Designing a minibinder against a cyclic nucleotide-binding domain

This site on a cyclic nucleotide-binding domain-containing protein poses a problem of mixed chemistry. Its helices display leucine, isoleucine and phenylalanine among charged and polar side chains, and a binder must accommodate both kinds of surface. Every structure here, and every gain, loss or tie, is a computational estimate rather than a measurement.

The target sequence is: MALDDDILILSSVKLFQGFTQEQLRLLAFGAETTVLQADHKLYREDDVADSAYIVVSGLITLYRELGGERVPIGTAGPGTMLSELALIADTNRLTSASAAVDSEVIRLSRKMFHRILEEYPEIAVLLHERILEEFQQMIARIEELAPRFTG

The starting binder has 64 residues: MDEEEIEEIEELIEIAEQFFKSSDALRKRIDGEDDDEEDKFSDLVREWENIKAAMKLYGIFEKK

A model of the two together, with the target as the first chain:
């Protein structure tokens, strides 16, 4: 895949909105493209996540395993990012992921992303503001649902 | 509360914990540059701690 195509895909990712073309080019340069055969397991639920993936083509199935059964959670098509918070902090995979069909993904490692944060420290401020807003929204959503679901 | 509702709450809590960890990591990176600033993060951590305590009382925050 050409570098310009990677930059275009990266520019559509929510986490990277507001990044300059120079910053997106650096991300694209550090990225690793991988081709997955159908049924290839990309990662397992509860694995330590040291990277995020962006779907370039194909389809990734997300699922959990409950009582020995696979429970589908969703799918990820082109342009979808998986485990994006793994770029920032030690987190675990929330679901398992496998290729439903032959697919192509971009892998971005936390180690590489932290080098970008060293070069462009203003990104950390930008991301902190966004992630803090999301955290607040998650808290509000849980507070709305919790008394209702506990009964 | 049915099994589906419990699963939804547990999923939201897991996601929120990842947002907390990410916010915490970014704050620590920034604080090396901006000591003594009041921030919204401390207020949200307090609120998050209260939510987790409440969930423990309802048995939602159990792990196997």
């Amino acid at each position: 895949m050409a570098l310009d195509d990677d930059i275009l895909i990266l520019s559509s990712v929510k986490l990277f909105q507001g990044f300059t073309q120079e910053q997106l080019r650096l991300l694209a340069f550090g990225a690793e493209t991988t081709v997955l055969q159908a049924d290839h397991k990309l990662y397992r639920e509860d694995d330590v996540a040291d990277s995020a993936y962006i779907v370039v083509s194909g389809l990734i199935t997300l699922y959990r395993e409950l009582g020995g059964e696979r429970v589908p959670i969703g799918t990820a098509g082109p342009g979808t990012m998986l485990s994006e918070l793994a770029l920032i902090a030690d987190t675990n995979r929330l679901t398992s992921a496998s290729a439903a069909v032959d697919s192509e993904v971009i892998r971005l490692s936390r180690k590489m992303f932290h080098r970008i944060l060293e070069e462009y420290p203003e990104i950390a401020v930008l991301l902190h503001e966004r992630i803090l807003e999301e955290f607040q929204q998650m808290i509000a959503r849980i507070e709305e649902l919790a008394p209702r679901f506990t009964g | 509360m049915d099994e589906e509702e419990i699963e939804e709450i547990e999923e939201l809590i897991e996601i929120a914990e990842q947002f907390f960890k990410s916010s915490d990591a970014l704050r620590k990176r920034i604080d090396g540059e901006d000591d003594d600033e009041e921030d919204k993060f401390s207020d949200l951590v307090r609120e998050w701690e209260n939510i987790k305590a409440a969930m423990k009382l309802y048995g939602i925050f159990e792990k196997k």

The binder meets the target with two helices. Each variant is made from the current lead, initially the starting design, and compared with it. Mutations are always in the binder and carry forward only when a variant becomes the lead.

The first variant puts lysine in place of Ala16 and tyrosine in place of Phe19, both in the first helix. Ala16 grazes target Phe135, Met138 and Ile142, while Phe19 rests against target Leu85, Glu134, Phe135 and Met138. By the score the variant is far inferior, and no reliable complex is predicted. A buried charge or hydroxyl could be responsible.

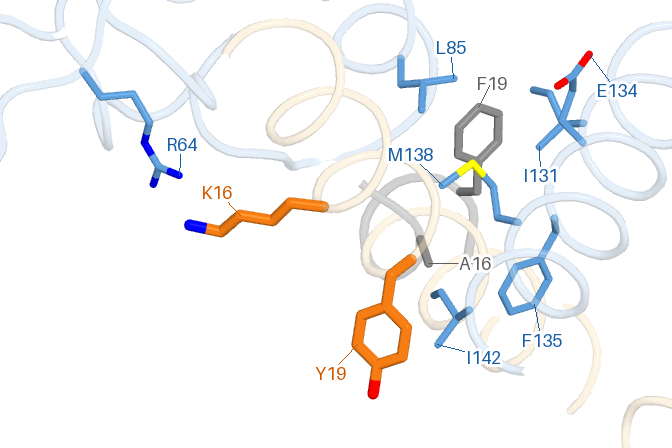
Lysine in place of Ala16 and tyrosine in place of Phe19, overlaid on the earlier pose near target Phe135 and Met138, with old side chains gray, new ones orange and target residues blue. In every panel, a dashed line is a polar contact in that particular model; the discussion ignores those that don't recur across predictions.

Next come methionine in place of Gln18 and aspartate in place of Leu26, on the same helix. Gln18 touches target Thr91 and Leu94 and hydrogen-bonds to the backbone of target Asn92; Leu26 sits among target Ile88, Ala124, Leu127 and His128. This pair is also far inferior by the score, with no dependable placement. A carboxylate in that largely nonpolar pocket is probably costly, though removing the glutamine may contribute.

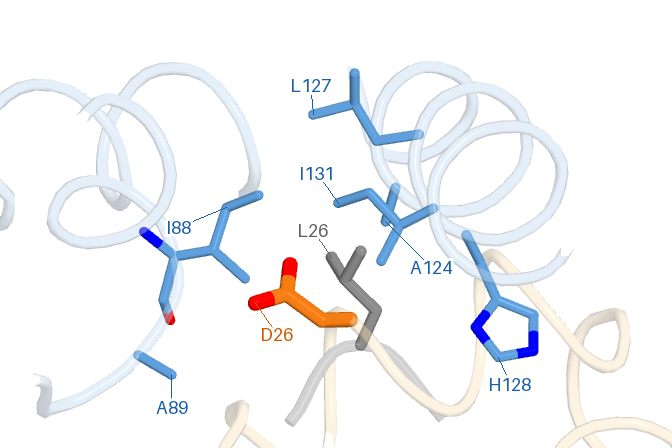
Aspartate in place of Leu26, overlaid on the earlier pose near target Ile88 and Leu127.

Another variant has glutamine in place of Glu8, which lacks a steady target partner, and valine in place of Leu26, the pocket residue. The result is far inferior by the score. Gln8 brushes target Leu145, and Val26 keeps the leucine's neighbors, so the contacts do not explain the loss. Beta-branched valine may suit both pocket and helix less well.

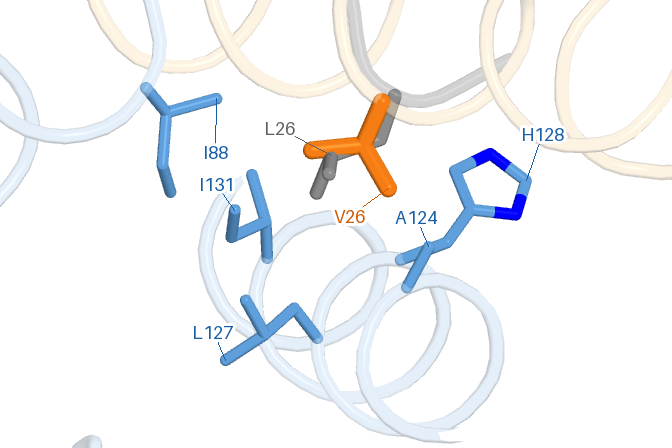
Valine in place of Leu26 beside target Ile88, Ala124, Leu127 and His128.

Methionine in place of Leu26, in the same pocket, comes with glutamine in place of Arg29, which lies against target Leu117. The variant is inferior by the score. Met26 reaches target Leu117 but leaves Leu127, and Gln29 hardly meets Leu117. Either mutation may loosen the packing at this end of the helix.

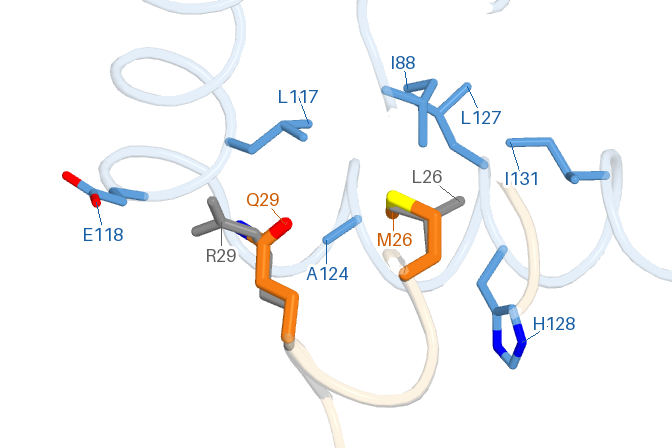
Methionine in place of Leu26 and glutamine in place of Arg29 near target Leu117 and Leu127.

Now consider leucine in place of Ser23, a first-helix residue whose backbone hydrogen-bonds to target His128. This single mutation is superior by the score and gives the new current lead. Leu23 contacts target His128, Ile131, Leu132 and Phe135. It probably fills a hydrophobic space that serine leaves open, outweighing some contacts lost by binder Phe41 and Leu44.

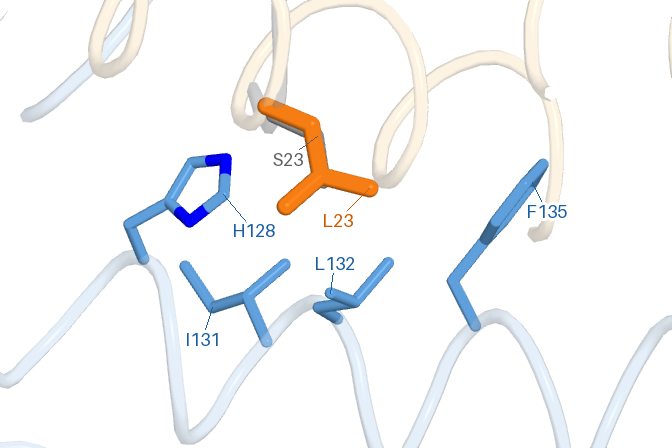
Leucine in place of Ser23 among target His128, Ile131, Leu132 and Phe135.

Lysine in place of Leu12 accompanies isoleucine in place of Phe19. Leu12 meets target Ile142, and Phe19 lies among target Leu85, Ile131, Glu134, Phe135 and Met138. By the score this is far inferior, and no convincing complex emerges. A charge against nonpolar surface is a plausible cause, although isoleucine may also fit poorly.

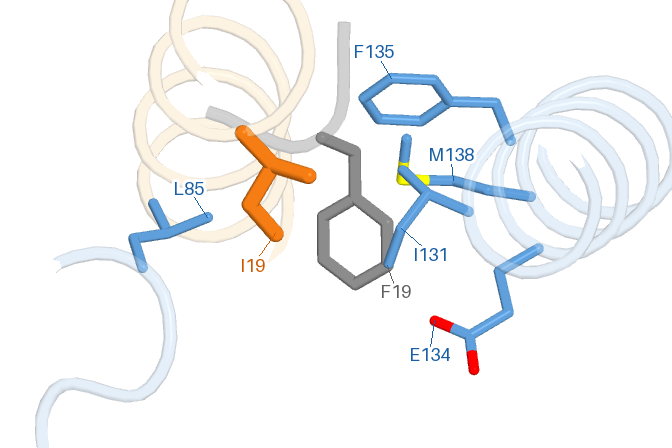
Isoleucine in place of Phe19 near target Leu85, Ile131 and Phe135.

Glutamate in place of Ala25 is paired with phenylalanine in place of Trp48. Ala25 skims target Ile88 and Ala89; Trp48, on the second helix, covers target Phe135, Ile139 and Ile142. Superior by the score, this variant becomes the current lead. Glu25 leans on target Ile88, Phe48 keeps target Phe135 and Ile139, and binder Lys40 now touches target Leu132 and hydrogen-bonds to Gln136. The smaller ring may let the helix settle differently, but neither mutation can be credited alone.

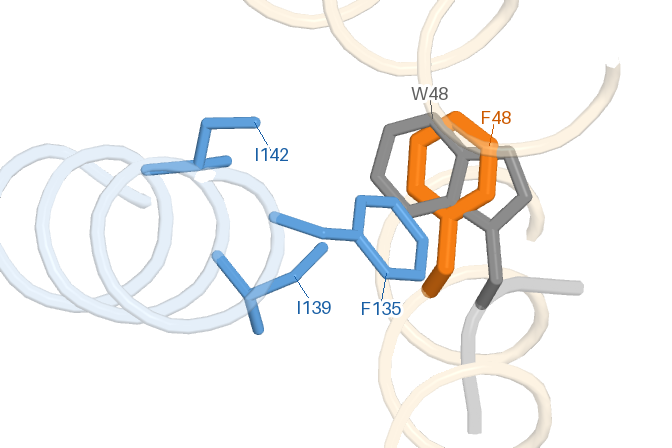
Phenylalanine in place of Trp48 beside target Phe135, Ile139 and Ile142.

The next variant has phenylalanine in place of Leu12, the partner of target Ile142, and serine in place of Glu47, which touches target Ile139 near the like-charged Glu143. It is inferior by the score. Phe12 spreads over target Met138, Arg141, Ile142 and Leu145, while Ser47 scarcely reaches the target. Crowding by the ring or lost packing at position 47 may outweigh any relief of repulsion.

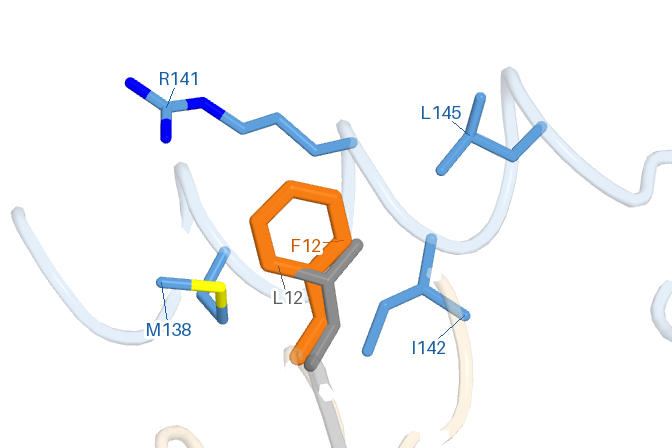
Phenylalanine in place of Leu12 near target Met138, Arg141, Ile142 and Leu145.

Take alanine in place of both Glu14 and Ser22. Glu14 forms a salt bridge with target Arg64, touches Leu94 and lies near the negative Asp46; Ser22 meets target Ile88. The score is essentially unchanged. Ala14 only grazes target Leu94, and Ala22 retains Ile88. Losing an attraction and a repulsion together may roughly balance.

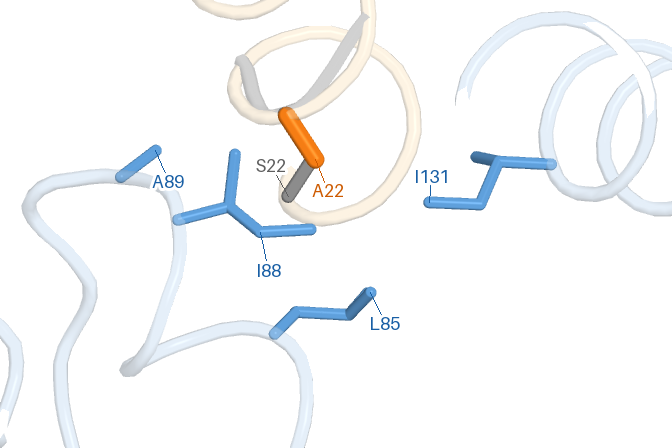
Alanine in place of Ser22 beside target Ile88.

Valine in place of Ile9 shortens a first-helix side chain resting on target Leu145. The variant is about level with the current lead. Val9 keeps that contact, so the extra carbon seems dispensable.

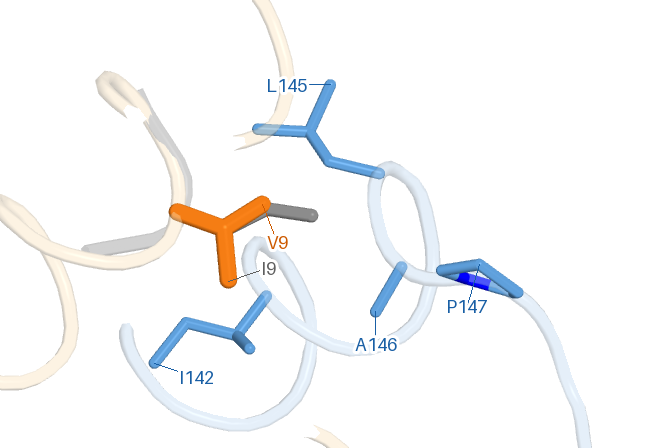
Valine in place of Ile9 near target Ile142 and Leu145.

Methionine in place of Phe48 changes the residue covering target Phe135 and Ile139. The score makes it far inferior. Met48 touches both, but binder Lys40 loses target Leu132 and Gln136, and binder Glu14 loses target Leu94. A rigid ring may support the interface better than a flexible chain.

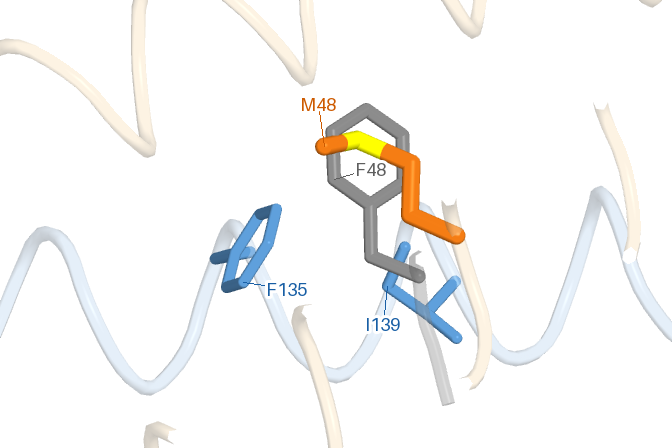
Methionine in place of Phe48 against target Phe135 and Ile139.

On the second helix, arginine goes in place of Lys40, which touches target Leu132 and hydrogen-bonds to Gln136. By the score this is roughly a tie. Arg40 preserves both interactions, suggesting that either long, basic side chain serves.

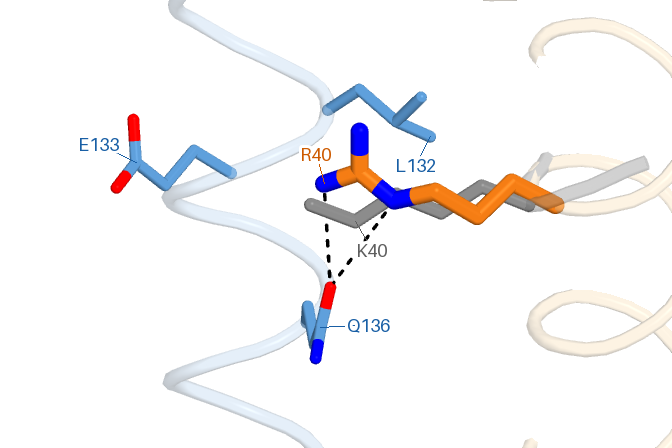
Arginine in place of Lys40 beside target Leu132 and Gln136.

Tryptophan in place of Gln18 comes with isoleucine in place of Phe48. Gln18 engages the target loop at Thr91, Asn92 and Leu94, and Phe48 covers target Phe135 and Ile139. The pair is far inferior by the score. Trp18 reaches a broader patch and hydrogen-bonds to the backbones of target Leu85 and Ala89. Ile48 keeps the ring's partners, but binder Lys40 again loses its contacts. The resemblance to the methionine variant points toward the missing ring, without excluding a cost from tryptophan.

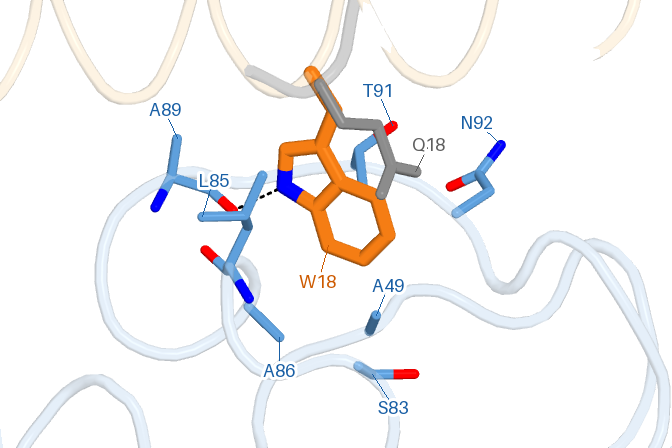
Tryptophan in place of Gln18 near target Leu85, Ala89, Thr91 and Asn92.

Alanine in place of Glu14 returns, now with glutamine in place of Phe19. Glu14 lies by target Asp46, Arg64 and Leu94, and Phe19 contacts target Leu85, Ile131, Glu134, Phe135 and Met138. This variant is superior by the score and becomes the current lead. Ala14 skims target Leu94, Gln19 keeps only target Ile131 and Phe135, and binder Glu37 gains target His128. Since Ala14 appears earlier in a neutral pair, glutamine is the likelier contributor, though it is never tested alone. Its flexible, polar side chain may suit this spot better than a ring or beta branch; the contacts themselves do not explain the gain.

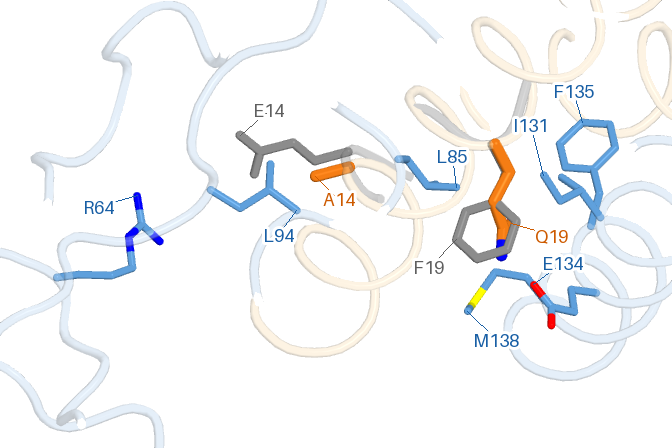
Glutamine in place of Phe19 and alanine in place of Glu14 near target Arg64, Leu94, Ile131 and Phe135.

Lysine in place of Leu12 is now combined with methionine in place of Ile30. Leu12 rests on target Met138 and Ile142; Ile30, in the connecting loop, meets target Ala124, Val125 and His128. Far inferior by the score, the variant has no reliable predicted placement. Both variants containing Lys12 behave this way, which suggests that its charge is poorly tolerated.

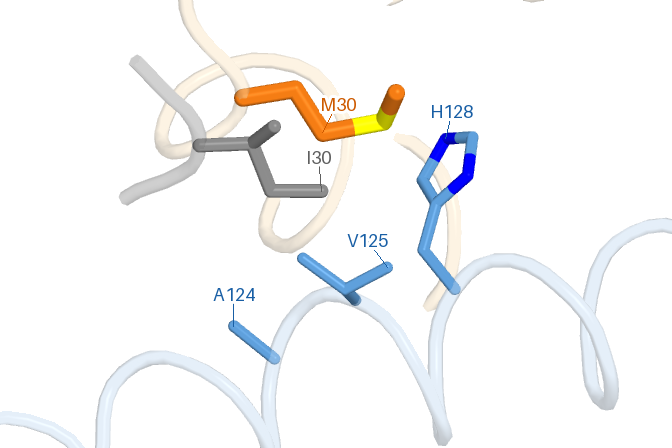
Methionine in place of Ile30, overlaid on the earlier pose near target Ala124, Val125 and His128.

Methionine in place of Ile30, on that same patch, is then paired with glutamine in place of Ala54, a second-helix neighbor of target Phe149. The score hardly moves. Met30 retains the isoleucine's partners, and Gln54 adds a hydrogen bond to the backbone of target Phe149 without evident benefit. Methionine's apparent tolerance here further implicates Lys12 in the preceding loss.

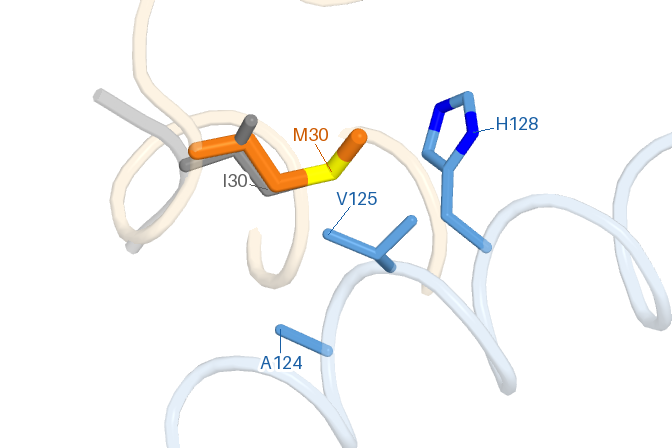
Methionine in place of Ile30 beside target Ala124, Val125 and His128.

Consider glutamate in place of Ala16, which touches target Phe135, and aspartate in place of Glu25, which touches target Ile88. The outcome is far inferior by the score, with no dependable complex. Like the earlier lysine, Glu16 may force a bulky charge into a tight nonpolar space, though aspartate could also weaken the helix.

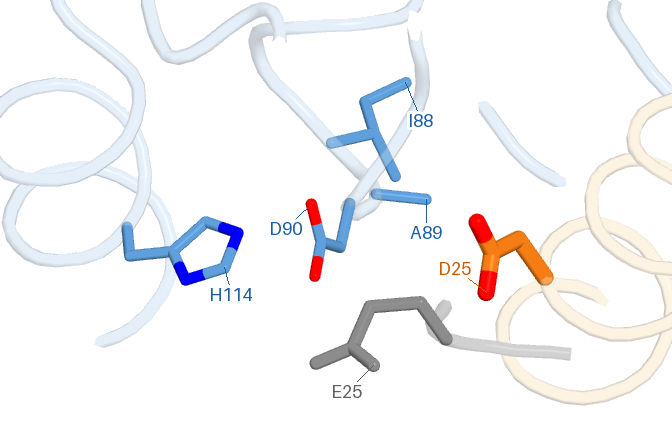
Aspartate in place of Glu25, overlaid on the earlier pose near target Ile88 and Asp90.

Lysine in place of Phe20 alters another first-helix neighbor of target Phe135. The variant is comparable to the current lead by the score. Lys20 keeps the contact, perhaps through its hydrocarbon stem while its charge reaches water.

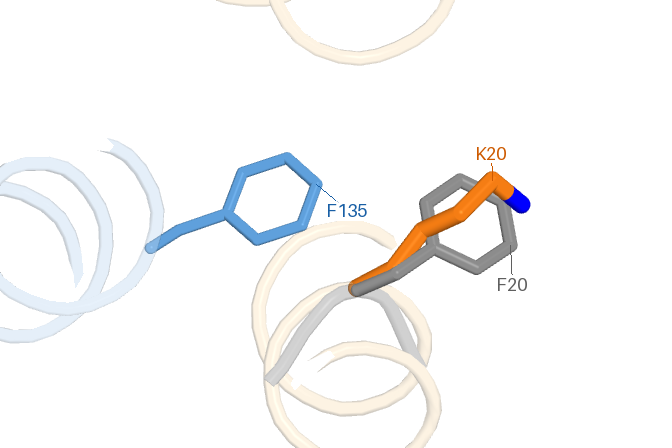
Lysine in place of Phe20 beside target Phe135.

The best design overall carries Ala14, Gln19, Leu23, Glu25 and Phe48. It is far superior to the start by the score, and its interface is predicted with confidence.

Its sequence is: MDEEEIEEIEELIAIAEQQFKSLDELRKRIDGEDDDEEDKFSDLVREFENIKAAMKLYGIFEKK

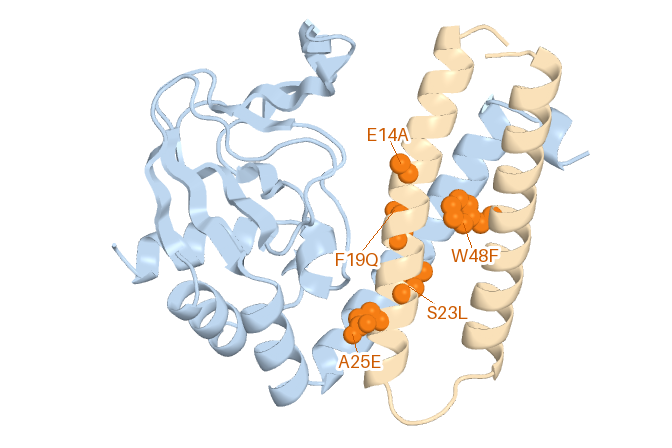
The final complex, with the target pale blue, the binder pale orange and the side chains that differ from the start as orange spheres.

The predictions favor a nonpolar face on the binder's first helix: Leu12 against target Met138 and Ile142, a small Ala16 against target Phe135, Leu23 against target Ile131, Leu132 and Phe135, and Leu26 between target Ile88 and Leu127. Beside it, they favor keeping Gln18 at the target loop and pairing Gln19 with Ala14. On the second helix they favor an aromatic ring at position 48, with phenylalanine doing best in the company of Glu25, and accept lysine or arginine at 40 to reach target Gln136.

Binder positions 9, 20, 22, 30 and 54 appear tolerant of the mutations tried. The predictions argue against methionine at 48 and, on the evidence of paired mutations, against isoleucine there, charges at 12 or 16, and replacing Leu26. Throughout, they favor side chains whose shape and polarity suit the site over those that simply touch more of it.